Designing a nanobody against dodecin

The binder covered a face of dodecin, a small bacterial protein, made mostly of β-strands and bordered by loops and a helix. This surface mixed hydrophobic, polar and charged side chains.

Target sequence: MAVLKVIEVLASSNKSWEQATANAVKEASKTIKNIRSVYVNEQSAVVTGDTVSEFRVNVKITFEVK

Starting nanobody: QVQLQESGGGLVQPGGSLRLSCAASGSISSIYAMGWYRQVPGKERELVATIFSNGFTNFADSARGRFTISRGNAKNTVYLQMNNLKPEDTAVYYCWSELKSRKFGRTWGQGTQVTVSS

Here is the predicted structure of the unmutated complex.
């Protein structure tokens, strides 16, 4: 039996929301082991002129603690 | 409401360094992100760096590796450390902040001039 914990992570990418989500997991993995899932709460973006310049996510990352 | 005051701009020789500061006042606990834009006259503003309330940072490709962004202990001051400065970095640098509710939009500082020339 394992205990699951959830943390909220903010992250971004210049390329896509998919990359921003991957960046969130990568950043969390520096200090957290056994990451099981990521849930995307929100997507947003910064617009500069007529283009999207930064793709942002707020995610919940679930990991297992034994 | 958040108010922003930039400082630290000036004249520097190529290869030099500057540290910009942005002091935030007001409802700072509601800040989601802070960062820096720069603008060369006649051109659109360029996003330089972002720091989120959780400490995640992002940089424009032109700044990556030469600039760092950090937050002071009290979370109300953001620093942009600019190293190995080039003439192309000459611009007005604007601090900005974003609240957790994007309905209020982005608050901007008045800007600080950075000039890189010999």
């Amino acid at each position: 039996m394992a205990v699951l914990k959830v943390i909220e992570v903010l992250a971004s990418s210049n390329k896509s929301w998919e990359q921003a989500t991957a960046n969130a997991v990568k950043e969390a993995s520096k200090t957290i082991k056994n990451i099981r899932s990521v849930y995307v709460n929100e997507q947003s973006a910064v617009v500069t002129g007529d283009t999207v310049s930064e793709f942002r996510v707020n995610v919940k990352i679930t990991f297992e603690v034994k | 409401q958040v108010q922003l005051q930039e400082s630290g701009g000036g004249l520097v020789q190529p290869g030099g360094s500057l540290r910009l500061s942005c002091a935030a006042s007001g409802s700072i606990s509601s800040i989601y992100a802070m960062g820096w834009y720069r603008q060369v006259p006649g051109k659109e503003r360029e996003l330089v760096a972002t720091i989120f309330s959780n400490g995640f940072t992002n940089f424009a490709d032109s700044a990556r590796g030469r600039f760092t962004i950090s937050r002071g202990n009290a979370k109300n001051t953001v620093y942009l450390q600019m190293n190995n400065l080039k003439p192309e970095d000459t611009a007005v640098y604007y601090c900005w902040s974003e609240l957790k509710s994007r309905k209020f939009g982005r608050t901007w500082g008045q800007g600080t001039q950075v000039t890189v020339s010999s």

Residues are numbered sequentially along each chain, not by an antibody scheme. All structures and binding effects were predicted by computer, not measured. Each variant was made from the best design so far, called the parent sequence, and compared with it.

1. F52D changed a CDR2 phenylalanine that lay against the target's L10, A11, S12 and R56. In summary, the prediction was a setback. The variant could not be placed confidently on the target. Aspartate might pair with an arginine, but probably could not replace a broad, nonpolar ring here.

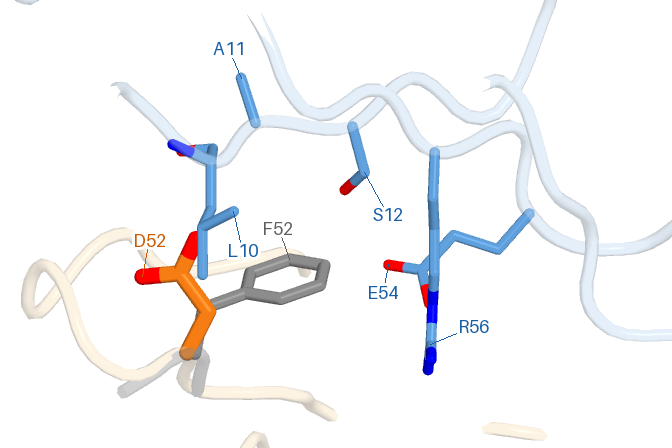
F52D overlaid on the parent's pose near target L10, A11, S12, E54 and R56, with the old side chain gray, the new one orange and target residues blue. Each close-up shows one of several predicted models, with close polar atoms joined by dashes; the description keeps to bonds found in a majority of the models.

2. E98T replaced a CDR3 glutamate that formed a salt bridge with target R56. It rendered the binder much less potent in the prediction, and no reliable pose emerged. Threonine is short and uncharged, so losing the ion pair was the likely cause.

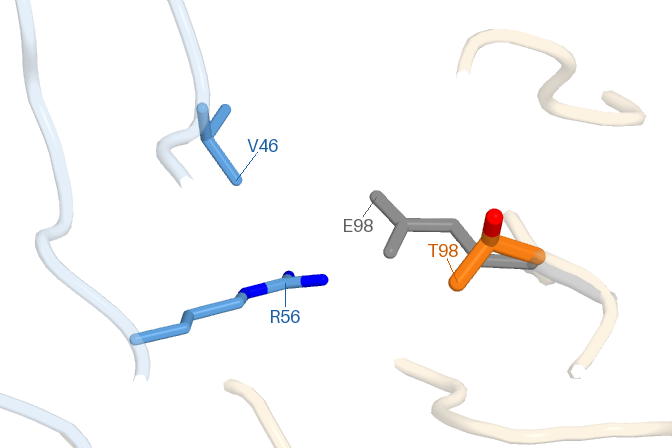
E98T overlaid on the parent's pose, with target V46 and R56.

3. S53Q+R102G changed a CDR2 serine that grazed target L10 and a CDR3 arginine that grazed target E42 and S44. Swapping in this pair was predicted to leave a weaker binder. Its placement was uncertain, and the two effects could not be separated.

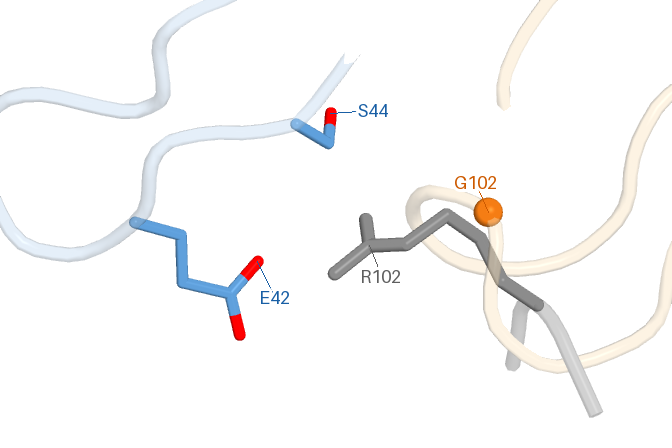
R102G overlaid on the parent's pose, with target E42 and S44.

4. N58K replaced a CDR2 asparagine that hydrogen-bonded to target N14 and E54. The binder bearing it was predicted to underperform the parent sequence badly, and had no dependable pose. Despite the acid nearby, a long lysine probably could not reproduce the bonds of a compact amide, which both donates and accepts.

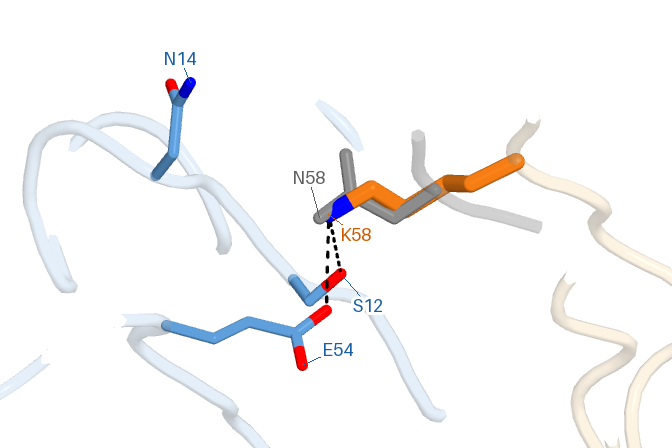
N58K with target S12, N14 and E54.

5. Y32R+F52S changed a CDR1 tyrosine resting on target L10, together with the ring that covered target L10, A11, S12 and R56. Binding was evaluated computationally, and the pair hurt it severely. The model settled on no clear arrangement. Stripping both aromatics from around the leucine plausibly cost hydrophobic packing.

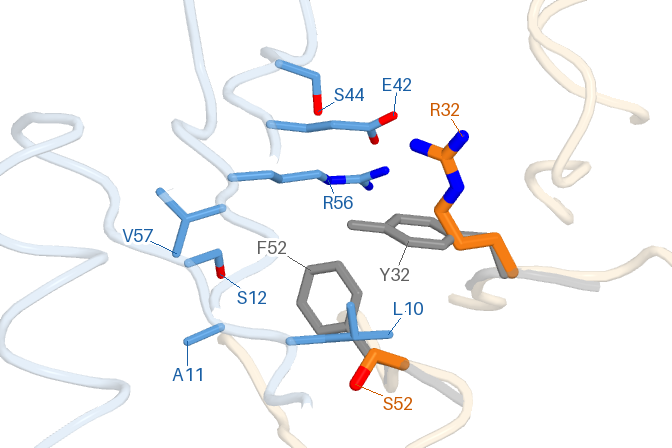
Y32R+F52S overlaid on the parent's pose, with target residues including L10, A11, S12 and R56.

6. T50L+R106G altered a CDR2 threonine that touched and hydrogen-bonded to target E54, and a CDR3 arginine close to the like-charged target R56. Predicted affinity fell far below that of the parent sequence, and the pose was unresolved. Leucine cannot supply that hydrogen bond, which may have outweighed any relief of repulsion, though the glycine could also have contributed.

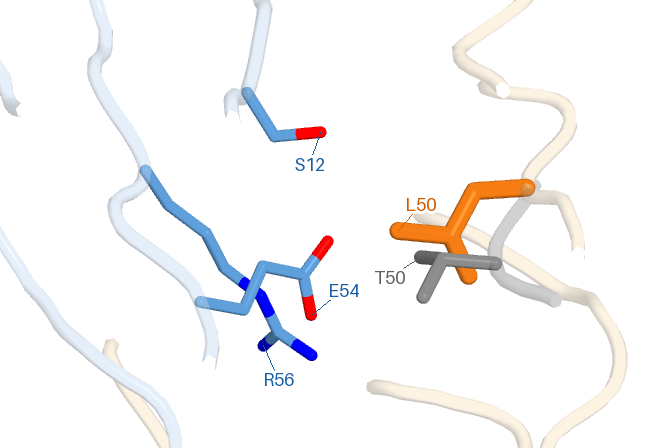
T50L with target S12, E54 and R56.

7. K103P changed a CDR3 lysine that had no lasting contact with the target. The computed result was a setback, with no trustworthy pose. The contacts did not explain it.

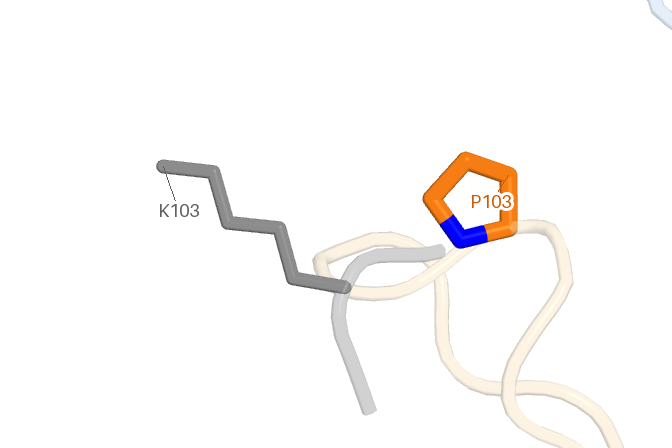
K103P overlaid on the parent's pose, with no target residue near enough to draw.

8. S53W replaced the serine that brushed target L10. The change rendered the binder less potent in the model and left its position in doubt. A bulky indole may have been hard to accommodate in this part of CDR2.

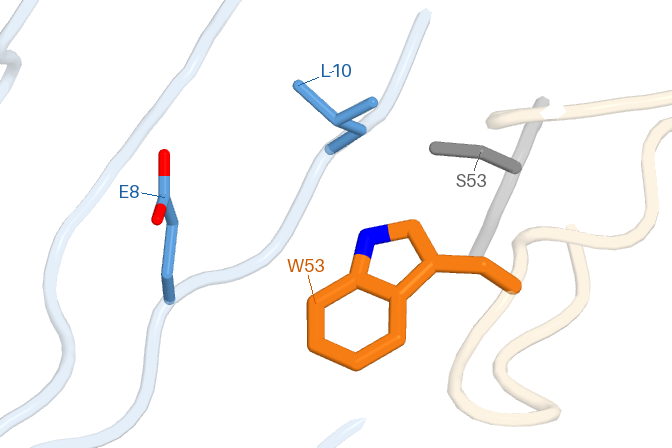
S53W with target E8 and L10.

9. F56L+R106H changed a CDR2 phenylalanine lying across target A11, S12, N23 and E27, along with the arginine near target R56. Swapping them in was expected to leave a far weaker binder. No convincing pose was found. Leucine may have covered the site less well than the ring, but its effect was not isolated.

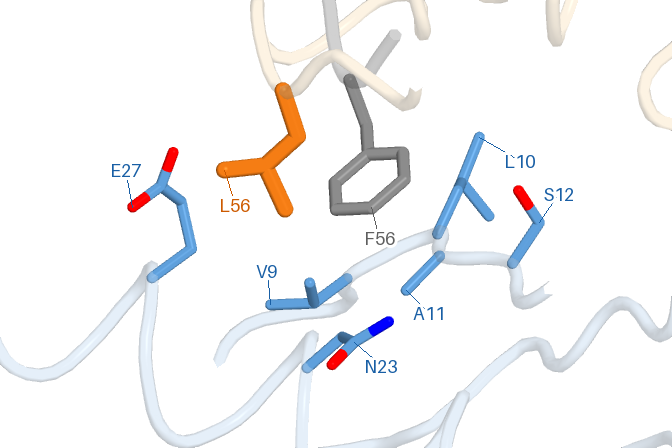
F56L with target V9, L10, A11, S12, N23 and E27.

10. F59L changed a CDR2 residue whose backbone hydrogen-bonded to target N14. The binder bearing it was predicted to outperform the parent sequence. The backbone bond persisted, and binder D61 gained a hydrogen bond to the same N14, while binder Y37 lost its bond to target T48. The benefit was probably indirect, perhaps a small shift in seating. F59L was carried forward.

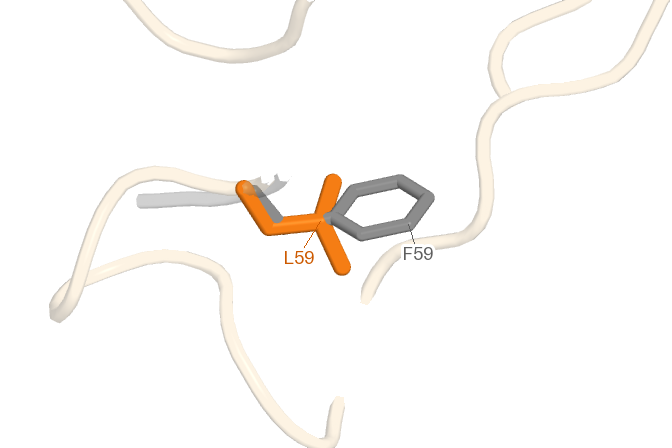
F59L, with no target residue near enough to draw.

11. Y32A+N58T replaced the tyrosine on target L10 and the asparagine bonded to target N14 and E54. When binding was modelled, the pair hurt it greatly, and the pose became unreliable. Lost packing, lost hydrogen bonds or both could have been responsible.

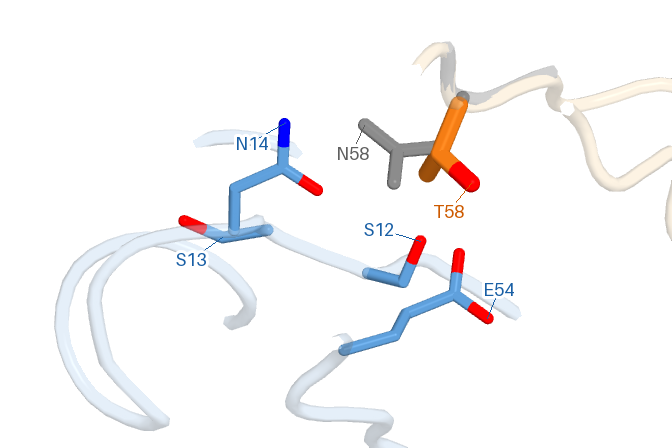
Y32A+N58T overlaid on the parent's pose, with target S12, S13, N14 and E54.

12. W96N changed a tryptophan at the base of CDR3 that only skimmed target R56. Predicted affinity increased relative to the parent sequence. The asparagine made no persistent target contact, so the reason was unclear, although removing bulk may have let neighbouring residues settle. W96N joined F59L in the parent sequence.

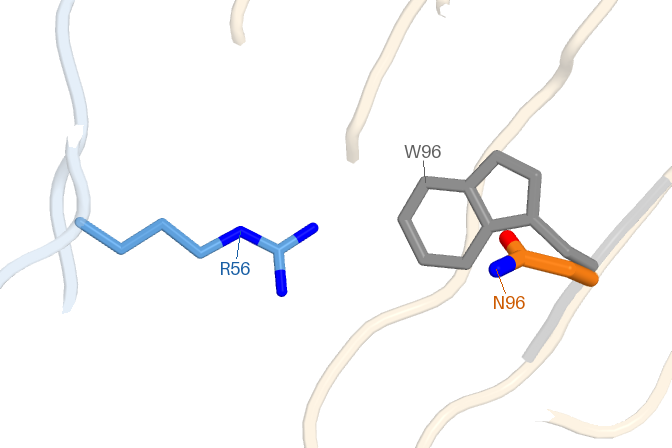
W96N with target R56.

13. F56I replaced the ring that now spanned target L10, A11, S12, N23 and E27. The prediction amounted to a major setback. Isoleucine kept only the contact with target E27. Hydrophobicity alone seemed insufficient, and the site probably needed the reach and flat face of a ring.

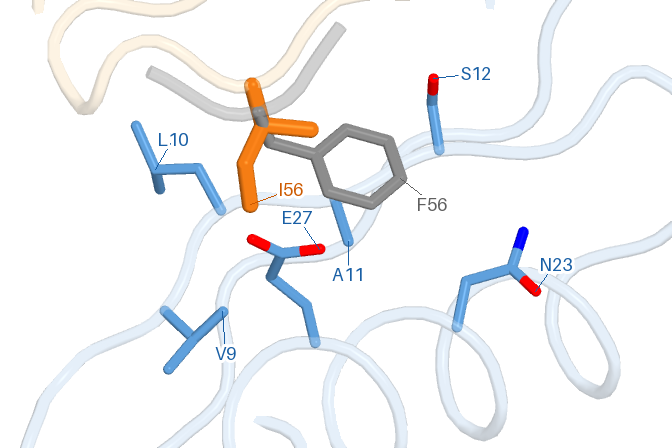
F56I with target V9, L10, A11, S12, N23 and E27.

14. K103P+F104H changed the CDR3 lysine, which in this parent formed a salt bridge with target E42, and a phenylalanine with no steady target contact. Together they rendered the binder more potent in the prediction. Neither new residue held a contact, but binder R102 now packed against target E42, suggesting a rearranged loop. K103P alone had fared worse in variant 7, so the histidine or the changed background may have mattered. Both changes were carried forward.

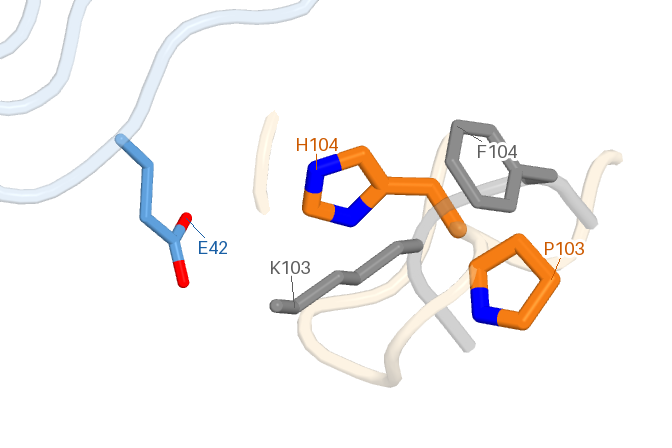
K103P+F104H with target E42.

15. F56Y added a hydroxyl to the ring covering target L10, A11, S12, N23 and E27. Swapping it in was predicted to leave about as good a binder. Tyrosine lost the contact with target N23, kept the others and hydrogen-bonded to the backbone of target S12, while binder N58 gained packing on target E54. These differences apparently balanced, and the parent sequence stayed.

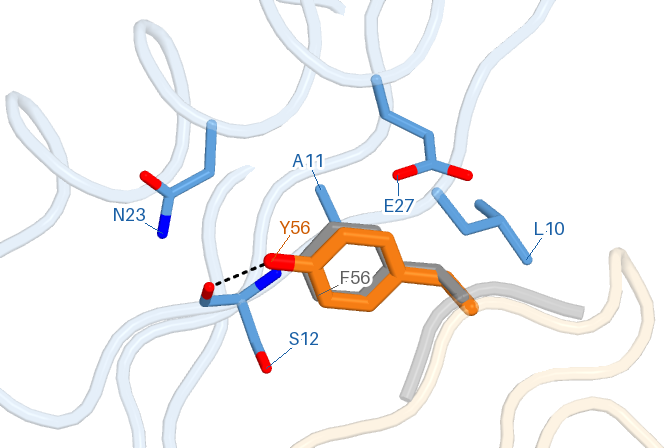
F56Y with target L10, A11, S12, N23 and E27.

16. R102K replaced the arginine that packed against target E42 and formed a salt bridge with it. In the model, the binder bearing lysine performed much like the parent sequence. Both interactions survived, suggesting that either long, positive side chain would serve. Arginine was retained.

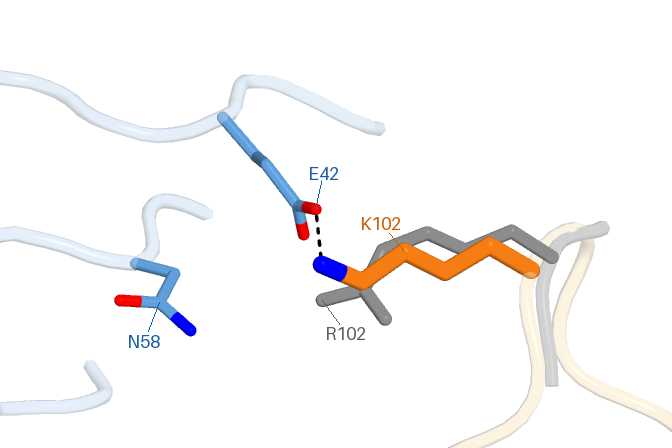
R102K with target E42 and N58.

17. Y32G+F56V removed the tyrosine on target L10 and the phenylalanine stretching from there to target N23 and E27. Evaluated computationally, the pair hurt binding heavily and gave no credible pose. This fitted a need for aromatic cover, without showing how much each change cost.

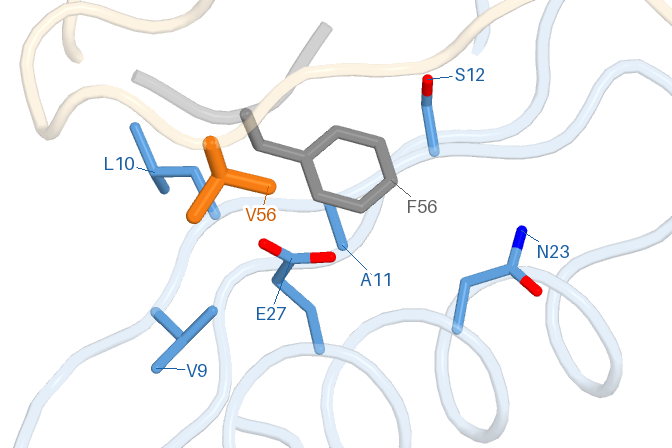
F56V with target V9, L10, A11, S12, N23 and E27.

18. T50N changed the threonine that both hydrogen-bonded to and packed against target E54. Predicted affinity dropped sharply relative to the parent sequence. Asparagine kept the hydrogen bond but lost the packing. Since the nonpolar leucine had also fared poorly, albeit with a second change, the site probably suited threonine's combination of hydroxyl and methyl groups.

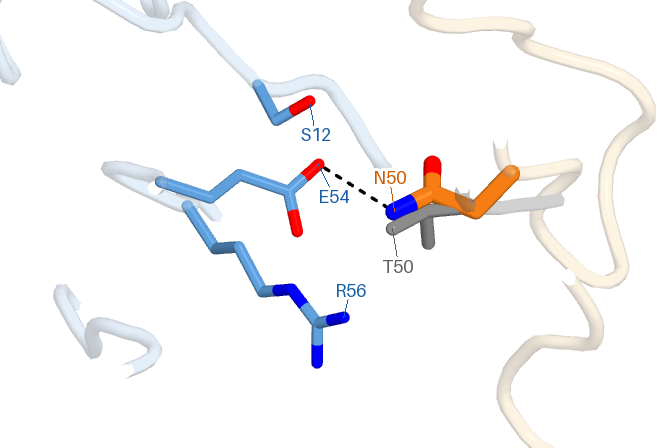
T50N with target S12, E54 and R56.

The best design overall was variant 14, carrying F59L+W96N+K103P+F104H. It was predicted to bind far better than the starting nanobody, with a confidently modelled interface.

Final sequence: QVQLQESGGGLVQPGGSLRLSCAASGSISSIYAMGWYRQVPGKERELVATIFSNGFTNLADSARGRFTISRGNAKNTVYLQMNNLKPEDTAVYYCNSELKSRPHGRTWGQGTQVTVSS

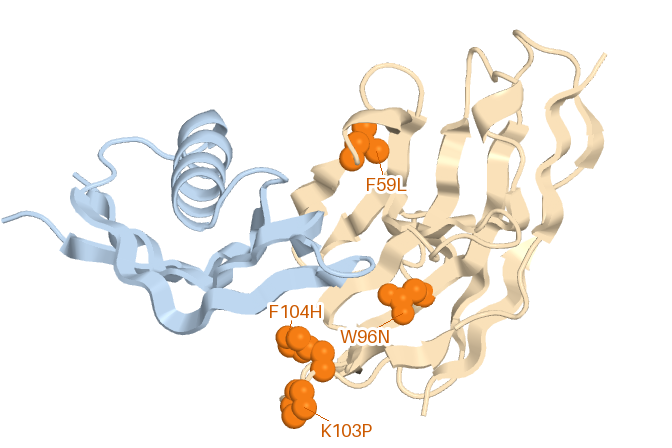
The final complex, with the target pale blue, the binder pale orange and side chains that differ from the start as orange spheres.

The predictions favored aromatic cover over the target's L10, A11 and S12, supplied by binder F52 and F56, the latter replaceable by tyrosine. Binder Y32 also rested on target L10, but was never changed alone. Around target E54 and N14, they favored compact polar side chains: threonine at binder position 50 and asparagine at 58. Target R56 called for an acid at binder position 98, and target E42 paired equally well with arginine or lysine at 102.

The predictions argued against shrinking those rings or replacing them with aliphatic or charged groups, against disturbing binder T50, N58 or E98, and against great bulk at binder position 53. The computed gains came from binder positions 59 and 96 and the pair at 103 and 104, where the new side chains made no steady target contact and the central interactions stayed intact.